The target is a carboxypeptidase regulatory-like domain-containing protein from Pirellulimonas nuda, possibly just one domain of it.

Target sequence: MVQVTGLVTVAGEAPPVDGVIVFSPVSVPTGGAMRPGTAPFGVSGKYRAGTFKAGDGLLPGKYRISIQCWKTPPSAGGPPEVSYIDDKYTRMLTSGYTLDVEAGGDAIKLDLPLDAAR

The site is a face of strands and neighbouring loops, largely nonpolar with some arginines, and the binder is a 92-residue miniprotein.

Starting binder: SEEEEEKYQNFVIPMIFKGKKEWVLGIIVPEYAMVQFPNDKEKLEKIKKFLEENGNKVTSIDEYGLISFKYKEEPKELVKKLKEFLEELVKQ

Predicted structure:
Amino acid sequence: MVQVTGLVTVAGEAPPVDGVIVFSPVSVPTGGAMRPGTAPFGVSGKYRAGTFKAGDGLLPGKYRISIQCWKTPPSAGGPPEVSYIDDKYTRMLTSGYTLDVEAGGDAIKLDLPLDAAR
Amino acid sequence: SEEEEEKYQNFVIPMIFKGKKEWVLGIIVPEYAMVQFPNDKEKLEKIKKFLEENGNKVTSIDEYGLISFKYKEEPKELVKKLKEFLEELVKQ
């Protein structure tokens, strides 16, 4: 597996609350496994991607990235959800962030500067 | 395009599993989809049954709680039904 780390910022500042990054595999090498990755982050914005356990890295593949950072999280019967970050980041195709992970590749640093919600 | 966006769908549901925060994932790409759920045998079987009852072909379930399947319905409709089912399942 390949280590993937970096820094999340929102409008150039530390994230206002905890969030999560999701690495969605859209293709993998022949004989490889299609497995998603996640990277929780706190207000430091620092993250380490994990696949099977926290921080263990990502498998080889091409990933689209989505991010969630809620002011008001989704809830049944509660108030409507409110995002701290632009809604485009919550969907893998509109986020604008991708990652290619090579088998046997070096550790990757991927910083994710995000726009605040409009 | 809107048609291309439909073939790439995902969602995240936070939950607590064995005292730890976990992330339930649904991921749909062209021709293929995944559900990541904590390794809870009873609930994984319920997910498999739900998927099959809705016309999907489950191709694998592994020891880490990843369910892989092939789908034929429209991705947005699949995501809607699957997310609602999983949101209820995490409350159990």

All structures and binding effects here come from computation, not laboratory measurement. Each mutant is compared with the parent, meaning the best design so far.

Problem: Should I expect V29->T, in the binder's second strand, to leave binding intact or change it?

Solution: Change it, for the better, by prediction. Valine touches target V26, whereas threonine, similar in size but bearing a hydroxyl, rests against target M92. Nearby, binder E5, Y8 and W23 gain contacts with target T94, R64 and P40, while a few others lapse, so the benefit may come from a small reseating. This mutant becomes the parent.

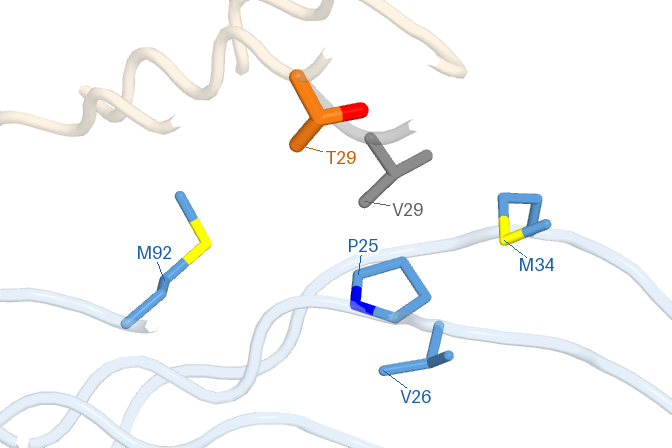
V29->T near target P25, V26, M34 and M92, with the old side chain gray, the new one orange and target residues blue. Dashes in these pictures mark polar contacts in a single prediction; only those that persist from model to model count as bonds in the text.

Problem: Is E87->P, in the binder's third helix, predicted to improve on the parent?

Solution: No, it is a step backward. Glutamate hydrogen-bonds to the backbone of target A76, while proline makes no lasting contact. Proline also lacks the backbone NH that helices use, so it may disturb the helix too.

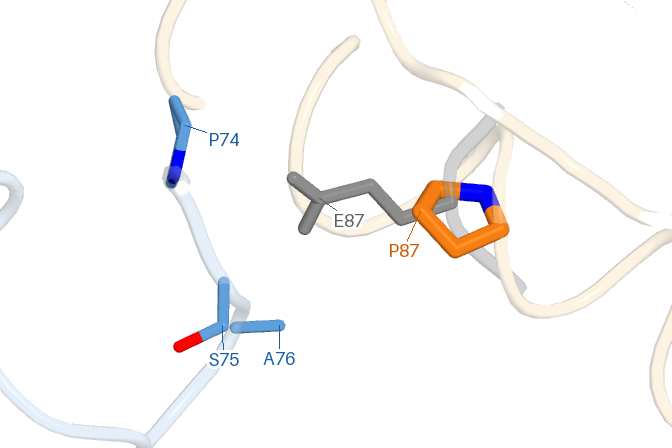
E87->P beside target P74, S75 and A76.

Problem: Should Q36->D, in the binder's third strand, be avoided?

Solution: Not necessarily; it is predicted to be neutral. A hydrogen bond to target R35 becomes a salt bridge, and binder T29 loses touch with target M92. The charge pair may add little over the existing bond, so glutamine stays.

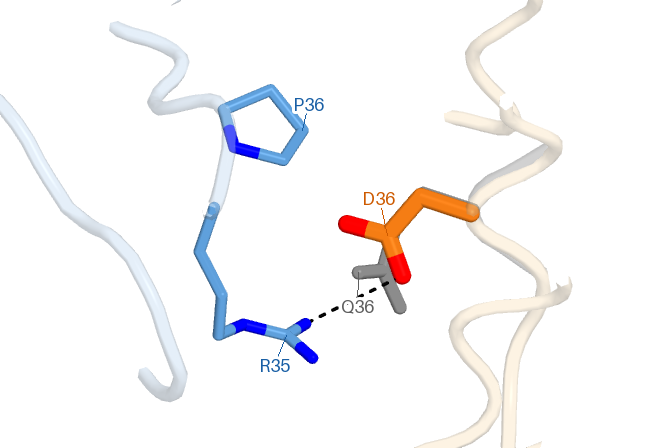
Q36->D with target R35 and P36.

Problem: Should I expect E84->Q, in the binder's third helix, to alter binding?

Solution: No, predicted binding stays intact. Both side chains lie against target A76, a contact that seems not to need the negative charge. The parent is kept.

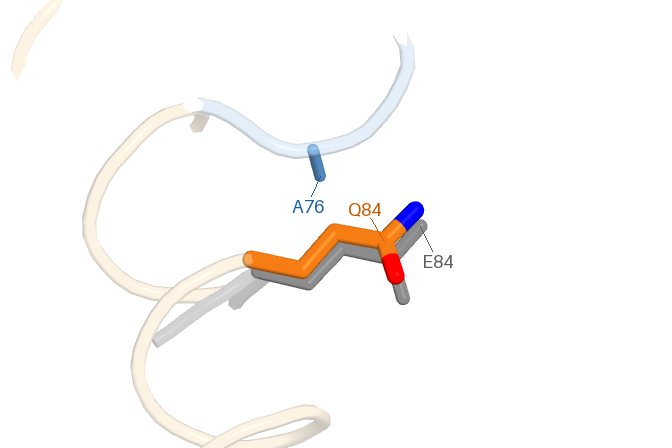
E84->Q next to target A76.

Problem: Would the T29->W mutant be predicted to outdo the parent?

Solution: No, it is a large step backward. Threonine meets target M92, but tryptophan lies against target P25 instead. Binder E5, Y8 and N10 also lose their packing with target T94, R64 and M92. The big ring probably crowds a strand position that accommodates small side chains, prying its neighbours away.

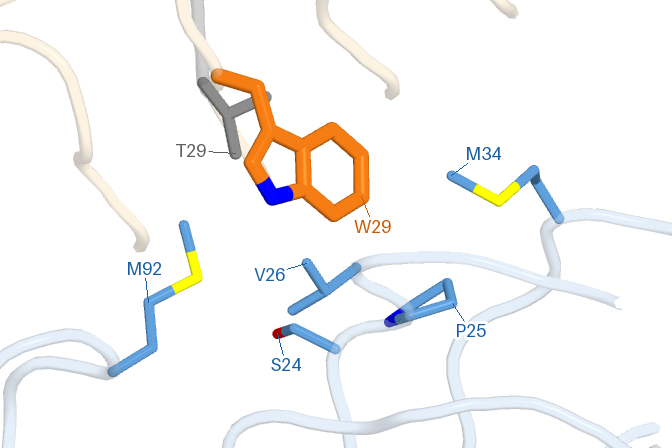
T29->W among target S24, P25, V26, M34 and M92.

Problem: Should Y8->T, in the loop before the binder's first strand, be avoided?

Solution: Yes, predicted binding drops sharply. Tyrosine reaches target R64 and L93, whereas threonine only grazes target M92 and L93. Binder E5 and I27 also lose their hold on the target's M92 to T94 stretch. The broad aromatic ring appears to anchor this region, and threonine is likely too short to replace it.

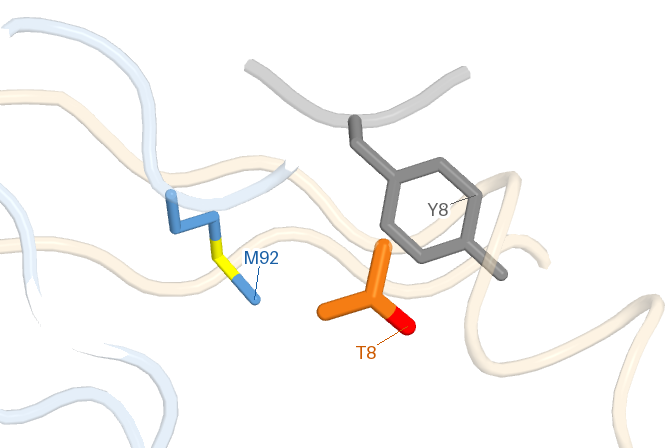
Y8->T near target M92, with the old binder laid onto the new pose.

Problem: Should I expect E5->D, in the binder's first helix, to preserve binding or shift it?

Solution: Preserve it, according to the prediction. Glutamate leans on target L93 and T94; the shorter aspartate gives that up for a salt bridge with target R91. The exchange looks even, and the parent stands.

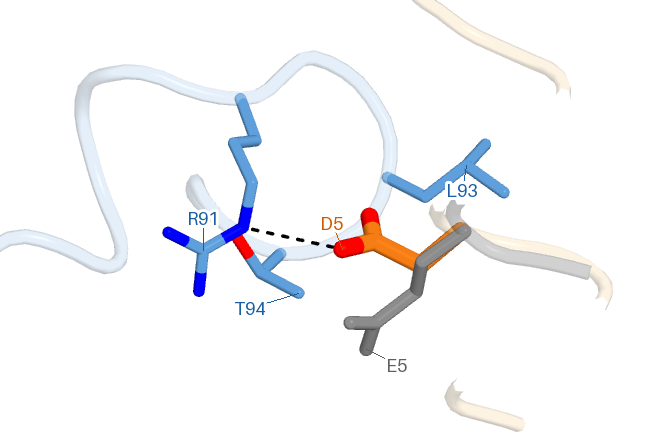
E5->D with target R91, L93 and T94.

Problem: Is I27->V, in the binder's second strand, a predicted improvement?

Solution: No, it is a setback. Isoleucine spans target S24, P36 and M92, while valine, one carbon smaller, keeps P36 and M92 but loses S24. Both suit a strand, so poorer filling of the space is the likely cause.

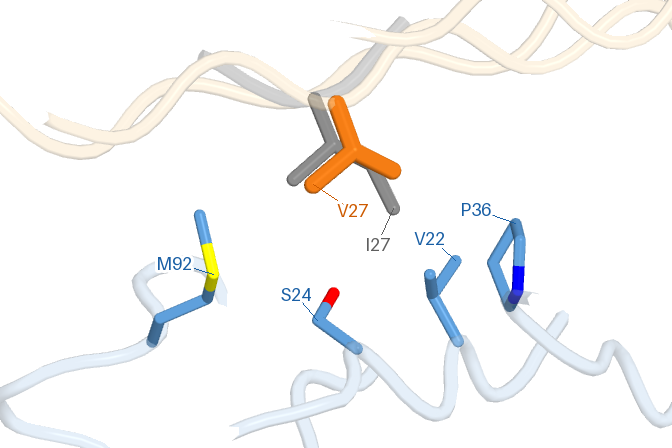
I27->V among target V22, S24, P36 and M92.

Problem: Is E84->L a swap to avoid?

Solution: Not necessarily; the computed effect is neutral. Leucine touches target A76 just as glutamate does. With acid, amide and hydrocarbon faring alike, this helix position seems undemanding, and E84 remains.

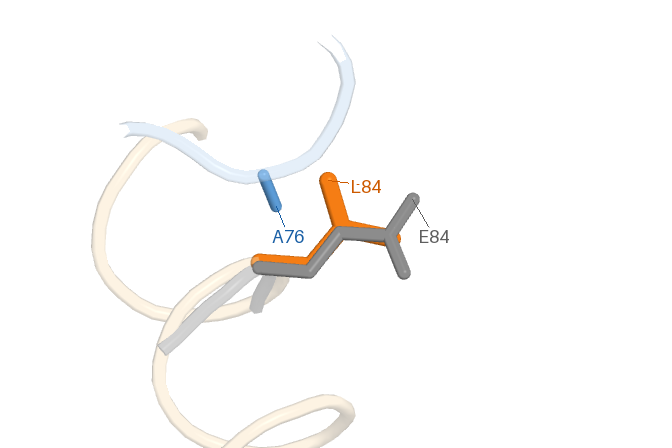
E84->L next to target A76.

Problem: Should I expect L66->I, in the binder's fifth strand, to leave binding intact?

Solution: No, predicted binding becomes much worse. Leucine covers target R35 and P36, but isoleucine retains only R35. Binder Q36 loses its hydrogen bond to target R35, binder M34 shifts from target M34 to P36, and binder I27 leaves target M92. A new salt bridge from binder K21 to target D18 does not make up for it. Since the two side chains are isomers, the trouble is probably shape: isoleucine branches closer to the backbone.

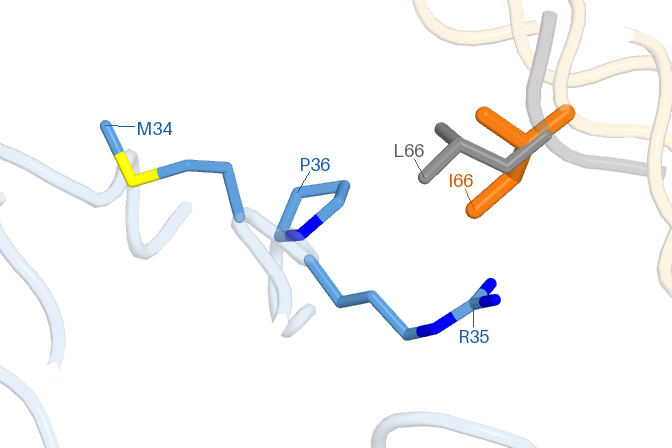
L66->I against target M34, R35 and P36.

Problem: Does the prediction place Y32->R, in the binder's third strand, ahead of the parent?

Solution: No, it falls behind. Tyrosine both rests on target P25 and hydrogen-bonds to its backbone. Arginine does neither and settles on target M34, which binder M34 no longer touches. Aromatic rings pair well with proline, and a flexible, charged chain is probably a poor stand-in.

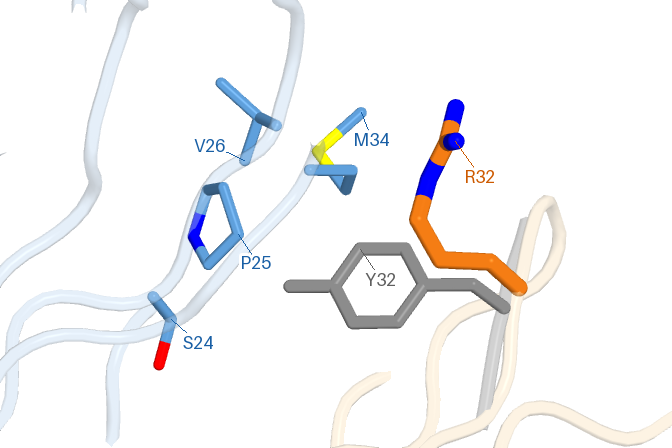
Y32->R near target S24, P25, V26 and M34.

Problem: Should E87->L be avoided?

Solution: No, it boosts predicted binding. Glutamate's hydrogen bond to target A76 gives way to leucine lying along target P74, S75 and A76. Binder V12 also reaches target W70, and binder N10 trades its bond to target S66 for bonds to the backbone of target T90 and M92. Binder Y8 and I27 let go of target R64 and M92. Leucine, which suits a helix and can cover the loop's nonpolar atoms, plausibly offers more than the single polar link did. This mutant is the new parent, carrying T29 and L87.

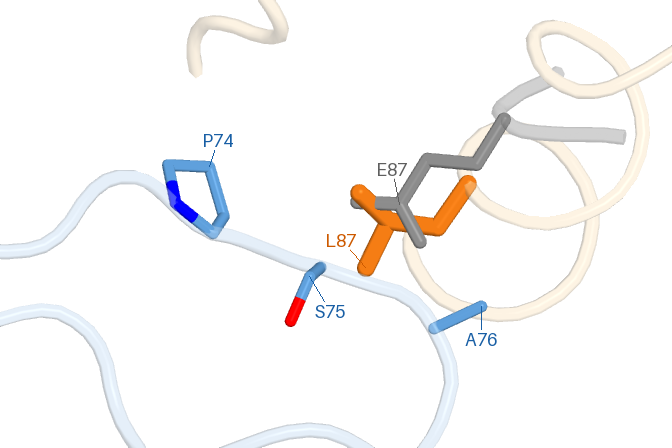
E87->L beside target P74, S75 and A76.

Problem: Should I expect N10->D, in the binder's first strand, to change binding?

Solution: No, it is modelled as essentially intact. Aspartate keeps asparagine's packing and backbone hydrogen bond with target M92, but replaces the bond to target T90 with a salt bridge to target R91. The gain and loss appear to cancel, so N10 stays.

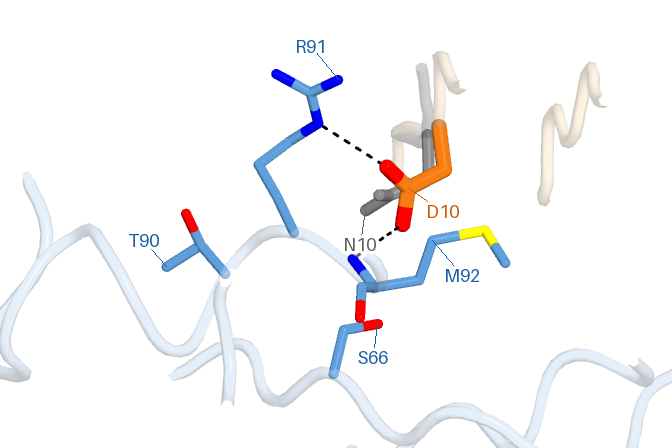
N10->D with target S66, T90, R91 and M92.

Problem: Is D62->Q, in the binder's fourth strand, expected to beat the parent?

Solution: No, they are roughly equal. Aspartate forms a salt bridge with target R35, which glutamine merely brushes, while the backbone of binder E63 picks up a hydrogen bond to that arginine. The bridge is either minor or compensated. The parent is retained.

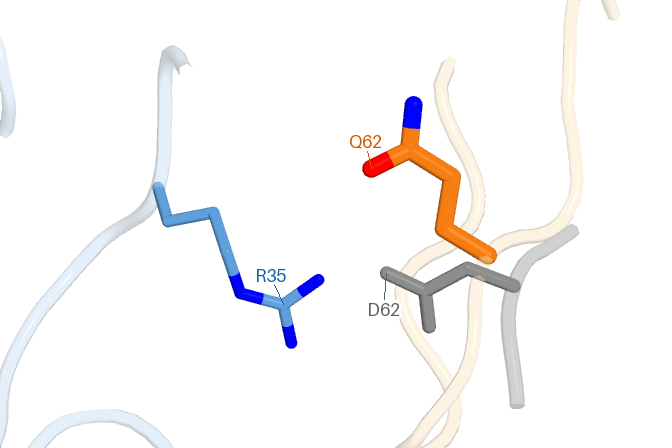
D62->Q near target R35.

Problem: Should L87->K be avoided?

Solution: Yes, predicted binding falls steeply. Leucine nestles against target P74 to A76, but with lysine the complex cannot be placed with confidence, leaving no reliable contacts to explain the result. Glutamate is tolerated here, so charge as such is not the issue; a positive charge, together with the loss of leucine's fit, may be.

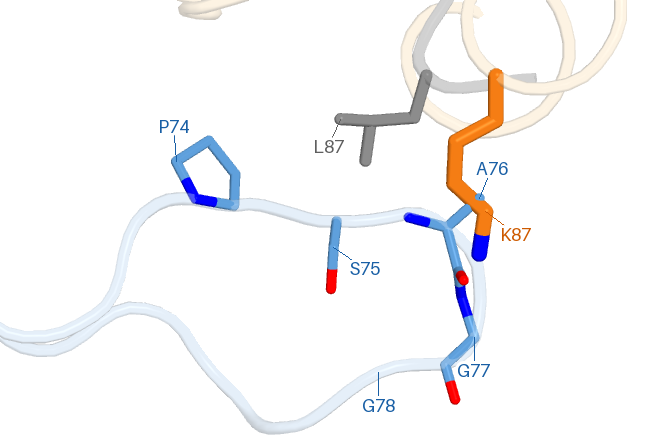
L87->K near target P74, S75, A76, G77 and G78, with the mutant laid onto the earlier design's pose.

Problem: Should I expect N10->E to leave binding as it is, or change it?

Solution: Leave it as it is, by prediction. The longer glutamate drops asparagine's bond to target T90, hydrogen-bonds to target S66 and touches target R91. Like asparagine and aspartate, it lies against target M92 and bonds to its backbone, which may be why all three fare alike. The swap is not kept.

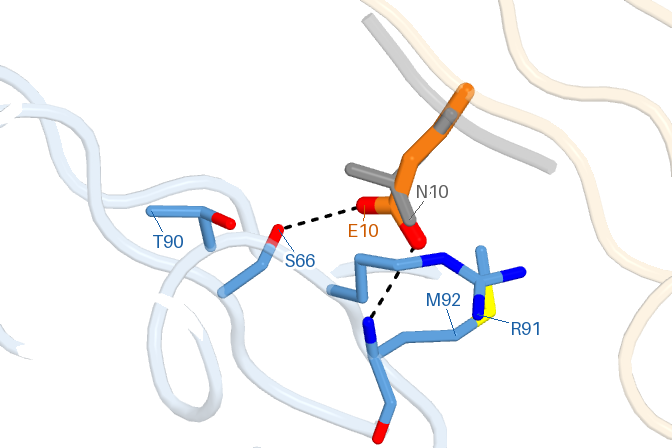
N10->E with target S66, T90, R91 and M92.

Problem: Is the E5->V mutant a predicted advance on the parent?

Solution: No, it is about level. Valine preserves glutamate's contacts with target L93 and T94, and its backbone adds a hydrogen bond to target R91. Binder position 5 apparently needs no charge, and the parent stays.

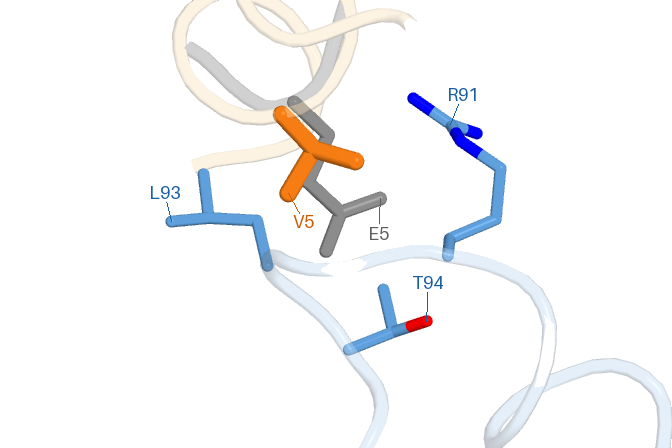
E5->V with target R91, L93 and T94.

The best design overall carries V29->T and E87->L. It is predicted to bind far better than the starting design, with a confidently modelled interface.

Final binder: SEEEEEKYQNFVIPMIFKGKKEWVLGIITPEYAMVQFPNDKEKLEKIKKFLEENGNKVTSIDEYGLISFKYKEEPKELVKKLKEFLLELVKQ

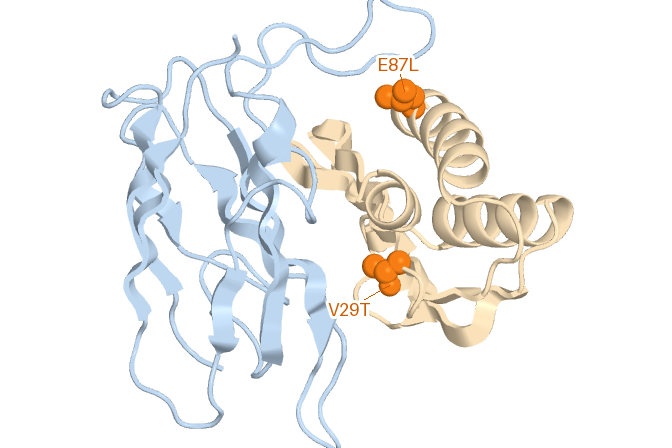
The whole final complex, with the target pale blue, the binder pale orange and the side chains that differ from the start as orange spheres.

For this target, the predictions favor closely fitted, mostly nonpolar side chains. On the binder, they favor leucine at 87 along the target's P74 to A76 loop, leucine at 66 over target R35 and P36, and isoleucine at 27 against target S24 and P36. They favor tyrosine at 8 by target M92 and L93, tyrosine at 32 on target P25, and a small threonine at 29 beside target M92. Binder V12, P14, W23 and L25 add packing around target V20, V22 and W70, though no swap tests them.

Binder positions 5, 36, 62 and 84 tolerate the swaps tried, and position 10 accepts an amide or acid that bonds to the backbone of target M92. New salt bridges to target R35 or R91 bring no predicted gain. The predictions argue against shrinking binder residues 8 or 27, bulk at 29, isoleucine at 66, arginine at 32, and proline or lysine at 87.